Target, Phage-Barnase-EndoU-ColicinE5/D-RelE like nuclease 2 domain-containing protein: MAGQIDLVVVTLEDPDYVIQGWDDEIIALKEYHPINSRETYLVVVYKNEENGFVITSFMTTKPDKIIKRGIIWKKLPEK

Starting nanobody, numbered sequentially along the chain: DVQLQASGGGSVQAGGSLRLSCVASQNISNFYVLGWYRQVPGSQRERVALIFRRLILYAGSVEGRFTISRDNAKNSIYLQMNNLKPEDSAVYYCRAHYGNAYWGQGTQVTVSS

Computed backbone of the complex, before any changes:
């Protein structure tokens, strides 16, 4: 299950945040704790269409600018 | 909490078709992720077909043969499985993500040669 491509899919299927992107884009964020690293998020940007695709993915330690775009969905702290 | 009930499994000959259904205990229109997974004994549960809002992704081994769909009025998720192969034999599980992830009970699909 775990691999580089699998991290993108894991972020899509179990995100911490889902954020409104530009136009029809959706941004999924998931926190990731690499060994000896600060809080780090994988950012996945995708076209929200049936025939859509992942546009790009990257890591960031500064998710706040992305989150401020507008939260569509946020994972609850307890269930 | 969301409860999911999967059904539609059974035995079929290779080349046949089955339609799996999964009914949620509440409205699914706002769920972020809906999907079908499968598992054979001794292996990890693998992704089959997933809906992320409107984006649909299939496992390569089922693309072109399986179709995931949803019916929000019936709070249901479906998996149409065509041209079934023996390697598709597995317990199939539906999953929905809304706040947390929720899993249905499995439904067995058995495809014989």
């Amino acid at each position: 299950m775990a691999g580089q491509i699998d991290l993108v899919v894991v972020t899509l299927e179990d995100p911490d945040y889902v954020i409104q992107g530009w136009d029809d884009e959706i941004i999924a964020l998931k926190e990731y704790h690499p060994i000896n690293s600060r809080e780090t998020y994988l950012v996945v940007v995708y076209k929200n269409e049936e025939n859509g695709f992942v546009i790009t993915s990257f890591m960031t330690t500064k998710p706040d600018k992305i989150i401020k775009r507008g939260i569509i969905w946020k994972k609850l702290p307890e269930k | 909490d969301v409860q999911l009930q999967a059904s539609g499994g059974g035995s079929v000959q290779a080349g046949g078709s089955l339609r799996l259904s999964c009914v949620a205990s509440q409205n699914i229109s706002n769920f972020y992720v809906l999907g079908w997974y499968r598992q054979v004994p001794g292996s990890q549960r693998e992704r089959v077909a997933l809906i992320f809002r409107r984006l649909i992704l299939y496992a390569g081994s089922v693309e072109g043969r399986f179709t995931i769909s949803r019916d929000n009025a019936k709070n249901s998720i479906y998996l149409q499985m065509n041209n079934l192969k023996p390697e598709d034999s597995a317990v199939y599980y539906c999953r929905a993500h809304y706040g947390n992830a929720y899993w249905g009970q499995g439904t067995q699909v058995t495809v014989s040669s």

All structures and binding effects described here are inferred by computation, not measured.

## Variant 1: Y32T

Tyr32, in the binder's CDR1, lies against target Pro15 and Val18 and hydrogen-bonds to target Tyr46. With Y32T, predicted affinity falls. No reliable pose emerges, but threonine is probably too short to replace the ring and its hydroxyl in this setting. The starting design is retained.

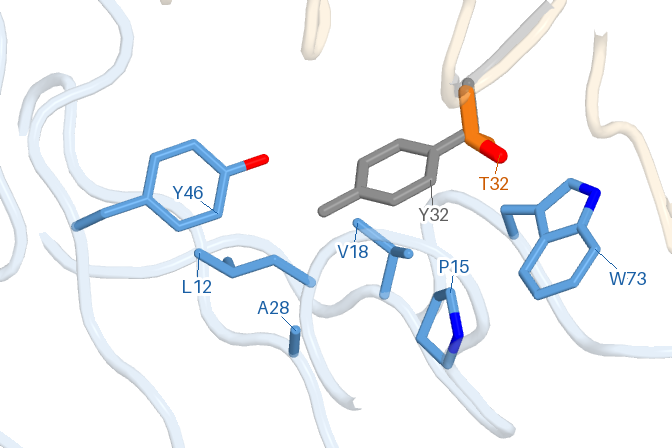
Y32T laid onto the earlier pose, with the old side chain in gray, the new one in orange, and target residues including Pro15, Val18 and Tyr46 in blue. These views use one predicted model apiece and draw its polar contacts as dashes; the text goes by what most predictions agree on, which may be fewer bonds.

## Variant 2: Y98F

Y98F removes the hydroxyl from a CDR3 tyrosine that only grazes target Trp73. The calculation disfavors the mutation, and Tyr98 stays. The variant cannot be placed with confidence, and so light an original contact does not explain the loss.

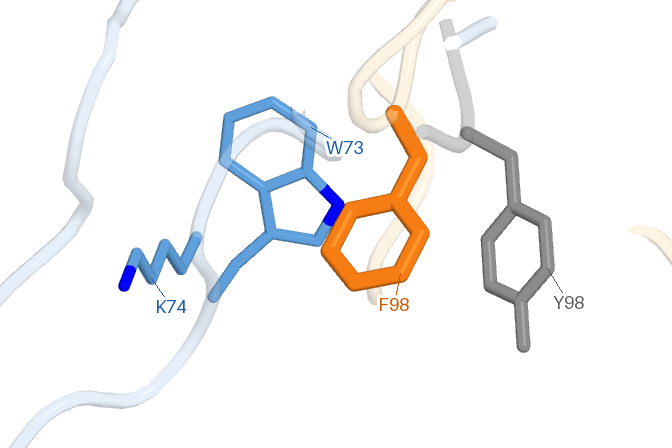
Y98F superimposed on the earlier pose, beside target Trp73 and Lys74.

## Variant 3: N100L

Asn100 of CDR3 hardly reaches target Glu78. N100L, which substitutes a hydrocarbon side chain of similar size, leaves predicted affinity essentially unchanged. Leucine does rest against Glu78, but a nonpolar contact with a charged residue probably offers little. The mutation is not kept.

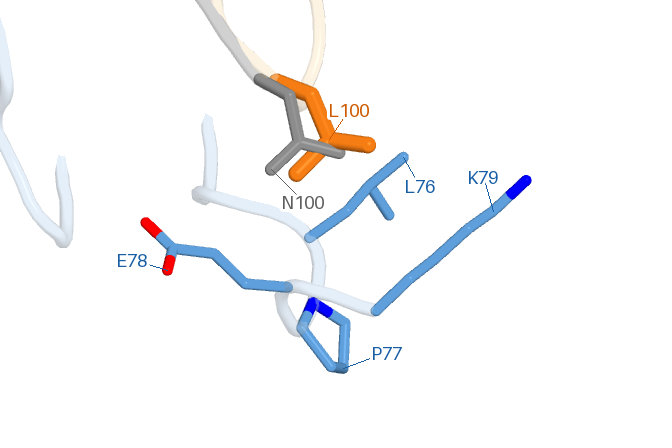
N100L near target Leu76, Pro77 and Glu78.

## Variant 4: Y32F/F52M

Y32F/F52M removes the hydroxyl that links binder Tyr32 to target Tyr46 and replaces CDR2's Phe52, which contacts target Leu12, Glu13 and Tyr46. The variant is predicted to bind more weakly and is set aside. Its pose is uncertain. The missing hydrogen bond, the exchange of a flat ring for a flexible chain, or both could be responsible.

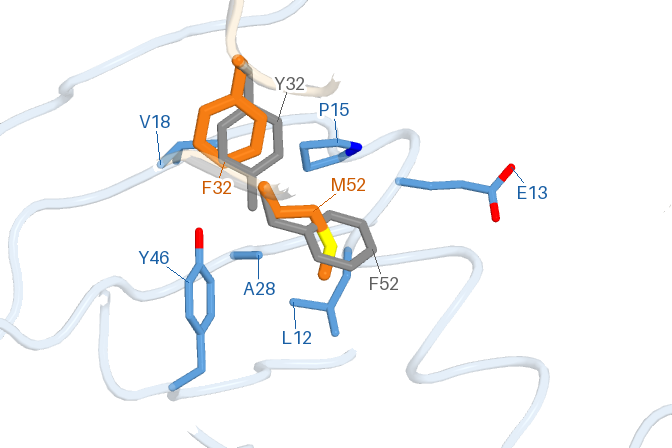
Y32F/F52M with target Leu12, Glu13, Pro15, Val18 and Tyr46.

## Variant 5: F52L/R95N

F52L/R95N puts leucine where binder Phe52 meets target Leu12, Glu13 and Tyr46, and shortens the CDR3 side chain that hydrogen-bonds to the Glu13 backbone. Predicted affinity falls, so the starting design remains the best so far. There is no dependable pose. Leucine may cover less surface and asparagine may not reach the backbone, but their effects cannot be separated.

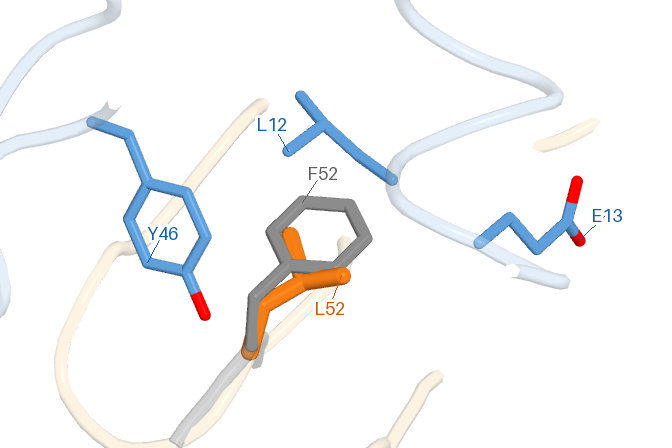
F52L beside target Leu12, Glu13 and Tyr46.

## Variant 6: R54K/G99Q

R54K/G99Q alters two binder loops. Arg54 of CDR2 lies along target Asn48 and Glu49, with its backbone hydrogen-bonded to Asn48 and to the main chain of Glu50. Gly99 of CDR3 only brushes target Trp73, Lys75 and Leu76. The modelled interface improves, and this becomes the best design so far.

Lys54 reproduces the arginine's contacts, while Gln99 packs against Trp73 and Leu76 and hydrogen-bonds to the target backbone at Lys74 and Leu76. Binder Tyr98 also settles against Trp73. Binder His97 gives up its Trp73 packing and its hydrogen bond to target Asp14, and takes over from binder Arg95 in bonding to the target's Glu13 backbone. Glutamine, whose amide can both donate and accept hydrogen bonds, is the likelier source of the gain, although this variant does not isolate it.

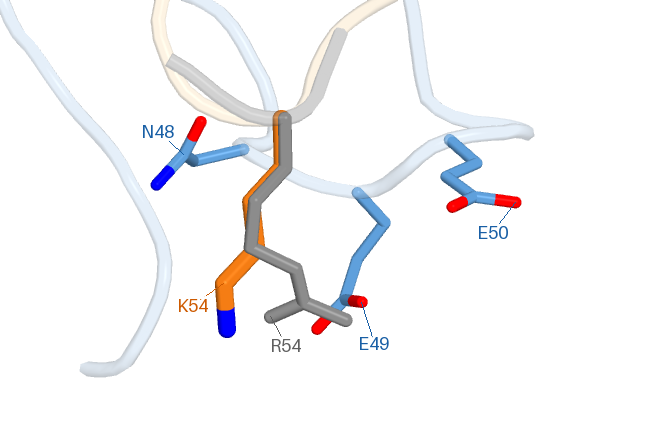
R54K alongside target Asn48, Glu49 and Glu50.

## Variant 7: Q99I

Q99I replaces the new glutamine, which contacts target Trp73 and Leu76 and bonds to the Lys74 and Leu76 backbone. Predicted affinity falls sharply, and Gln99 is retained. No trustworthy pose is found. Isoleucine's side chain cannot form those hydrogen bonds, and its branch close to the main chain may also fit poorly.

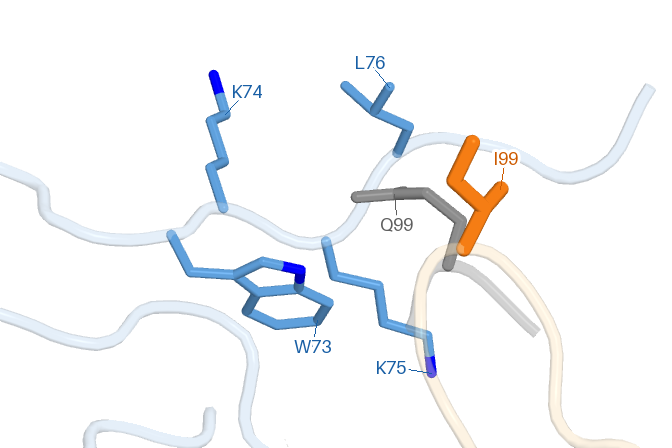
Q99I facing target Trp73 through Leu76.

## Variant 8: Y98W

Binder Tyr98 now lies against target Trp73 and hydrogen-bonds to it through its own backbone. Enlarging the ring with Y98W makes no appreciable difference to the calculation, and the mutation is not adopted. Trp98 keeps the packing without the hydrogen bond, which suggests that either ring can supply the useful contact.

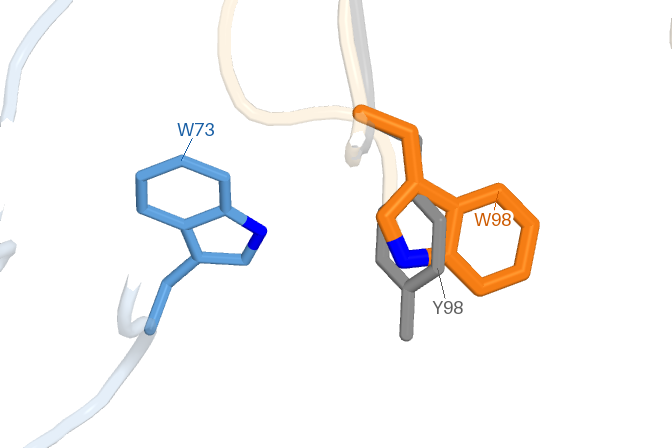
Y98W next to target Trp73.

## Variant 9: L55I

Leu55 of CDR2 sits against target Tyr46 and Gly52, and L55I moves its branch point one carbon nearer the backbone. The variant is predicted to bind much more weakly and is discarded. Without a secure pose the cause is uncertain, but a snug fit against a ring and a glycine may demand leucine's particular shape.

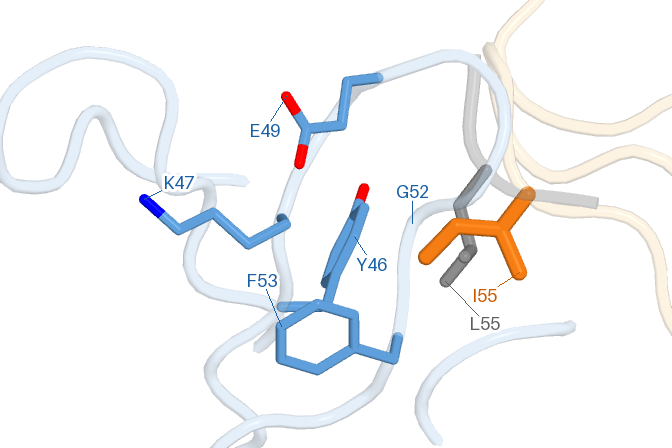
L55I near target Tyr46, Gly52 and Phe53.

## Variant 10: L55N

L55N offers the same contact with target Tyr46 and Gly52 a side chain that branches like leucine but is polar. The calculation strongly disfavors it and yields no reliable pose, so Leu55 stays. An amide would probably shed water here without adequate compensation. Together with L55I, this suggests that the site needs both shape and hydrophobicity.

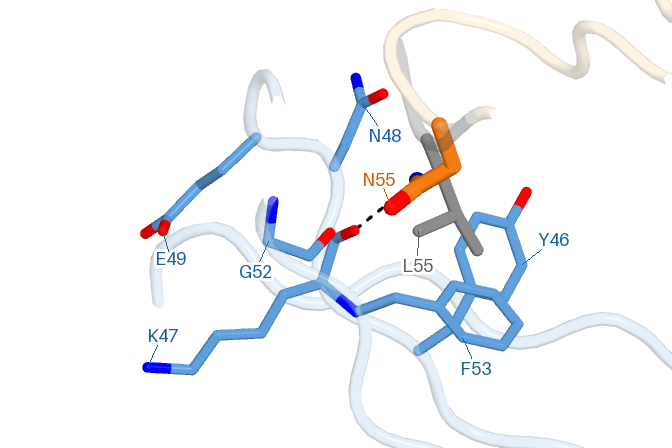
L55N near target Tyr46, Asn48, Gly52 and Phe53.

## Variant 11: R53M/I56Y

R53M/I56Y changes CDR2 at Arg53, which skims target Tyr46, Asn48 and Ile72, and at Ile56, which leans on target Glu50. The modelled interface deteriorates, and neither mutation is kept. Both new residues have the same partners as before, but binder Gln99 loses its packing with target Trp73 and its bonds to the target backbone. One or both mutations may shift the binder enough to loosen CDR3.

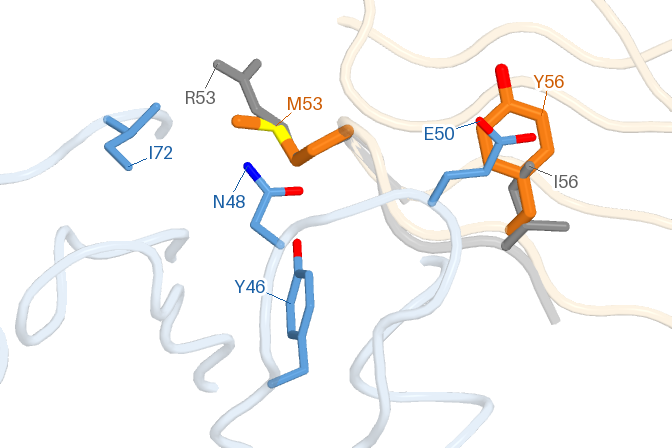
R53M/I56Y with target Tyr46, Asn48, Glu50 and Ile72.

## Variant 12: Q99L

Q99L places leucine where binder Gln99 meets target Trp73 and Leu76 and bonds to the neighbouring main chain. Predicted affinity drops steeply, leaving the best design so far unchanged. The pose is again unresolved. Since leucine lacks isoleucine's early branch, loss of the amide is the simpler explanation for both results.

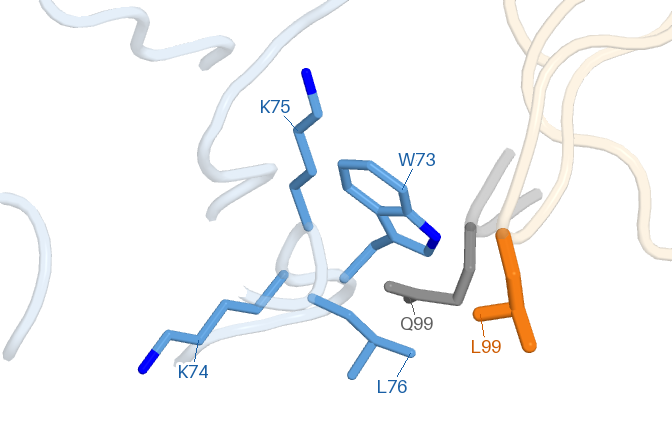
Q99L facing target Trp73 through Leu76.

## Variant 13: Y98K

Y98K exchanges the binder ring that lies against target Trp73 for a flexible, charged chain. The variant is predicted to bind more weakly and is dropped. Lys98 retains the backbone hydrogen bond to Trp73 but not the packing, while binder Gln99 loses its Trp73 contact and its bond to the target's Lys74 backbone. A ring at position 98 may therefore help to position its neighbour, though the earlier Y98F result warns that not every ring serves equally.

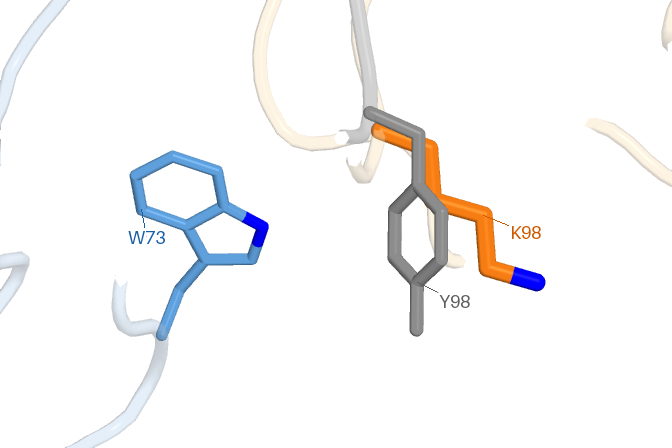
Y98K next to target Trp73.

## Variant 14: Y32T

Y32T is now made in the R54K/G99Q background, where binder Tyr32 still contacts target Pro15 and Val18 but has no hydrogen bond to Tyr46. Predicted affinity rises, making this the best design so far.

Thr32 packs against target Trp73 instead. Binder His97 also regains Trp73, while losing its packing with target Asp14 and its bond to the Glu13 backbone. The same mutation is disfavored in the starting design, so its effect depends on context. Plausibly, once Gln99 secures CDR3, the tyrosine contributes less and a smaller residue lets the loops gather around Trp73.

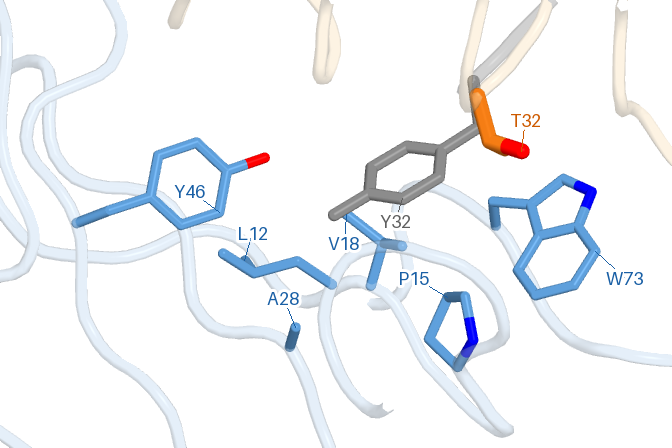
Y32T among target Pro15, Val18, Tyr46 and Trp73.

## Variant 15: K54R

K54R restores arginine where binder Lys54 lies along target Asn48 and Glu49 and bonds through its backbone to Asn48 and Glu50. Predicted affinity holds about level, and lysine is retained. Arginine preserves these contacts and adds a hydrogen bond to the Asn48 backbone, with no evident benefit. This near equivalence points to G99Q as the useful half of R54K/G99Q.

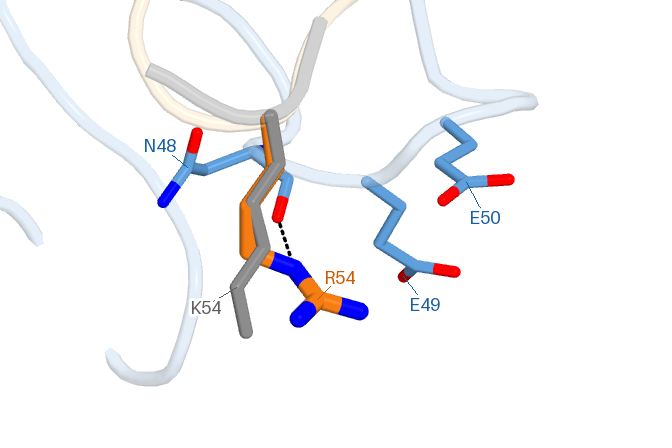
K54R alongside target Asn48, Glu49 and Glu50.

## Variant 16: K54R/Q99T

K54R/Q99T combines that reversion, beside target Asn48 to Glu50, with replacement of the glutamine that engages target Trp73, Lys74 and Leu76. The pair is heavily disfavored by the calculation and is not carried forward. No convincing pose results, but because K54R alone is neutral, Q99T is the probable cause. Threonine can hydrogen-bond, yet it is presumably too short to reach the target backbone.

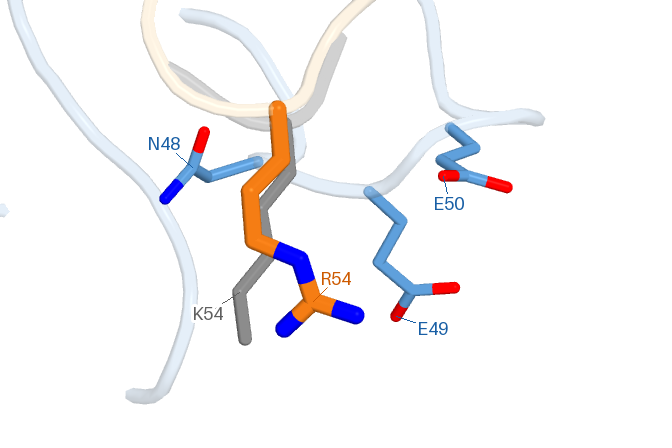
K54R from the double mutation, with target Asn48, Glu49 and Glu50.

## Variant 17: V33A

V33A trims a CDR1 valine that rests against target Glu13. The variant is predicted to bind more tightly, and the mutation is kept. Ala33 still contacts Glu13, although binder Leu50 no longer does. Binder Arg95 recovers its hydrogen bond to the Glu13 backbone, and binder His97 and Leu55 gain packing with target Asp14 and Phe53, respectively. Removing bulk seems to let the surrounding residues sit closer.

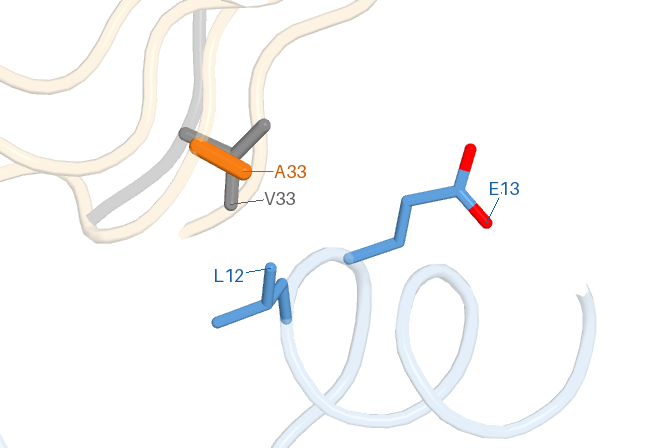
V33A beside target Leu12 and Glu13.

## The resulting design

The best design overall carries Y32T/V33A/R54K/G99Q. It has a confidently modelled interface and is predicted to bind much more tightly than the starting nanobody.

Final sequence: DVQLQASGGGSVQAGGSLRLSCVASQNISNFTALGWYRQVPGSQRERVALIFRKLILYAGSVEGRFTISRDNAKNSIYLQMNNLKPEDSAVYYCRAHYQNAYWGQGTQVTVSS

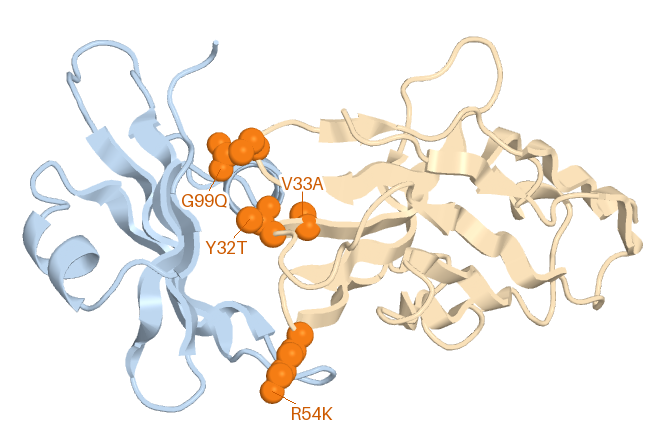
The whole final complex, with the target in pale blue, the binder in pale orange and the side chains that differ from the start as orange spheres.

## What the target wants

Along the target segment from Trp73 to Leu76, the predictions favor glutamine at binder position 99, apparently for an amide with enough reach to bond to the backbone. Target Trp73 is also met by binder Thr32, His97 and the ring at position 98, where tyrosine and tryptophan perform alike.

Near target Tyr46 and Gly52, they favor leucine at binder position 55. Position 54 accepts lysine or arginine, probably because the hydrogen bonds common to both come from the main chain.

Target Glu13 is held in the model by a salt bridge from framework Arg47, which also pairs with target Asp6, and by hydrogen bonds from binder Tyr37 and Arg95. Binder Phe52 packs alongside. None of these four is varied alone, so their importance rests mainly on their contacts. Nearby, alanine is favored over valine at binder position 33.

The calculations argue against isoleucine, leucine or threonine at 99, isoleucine or asparagine at 55, and lysine or, in the starting design, phenylalanine at 98. They also disfavor the pairs Y32F/F52M, F52L/R95N and R53M/I56Y. Threonine at 32 is favored only once R54K/G99Q is present, so the predictions support securing the CDR3 contacts before removing that ring from CDR1.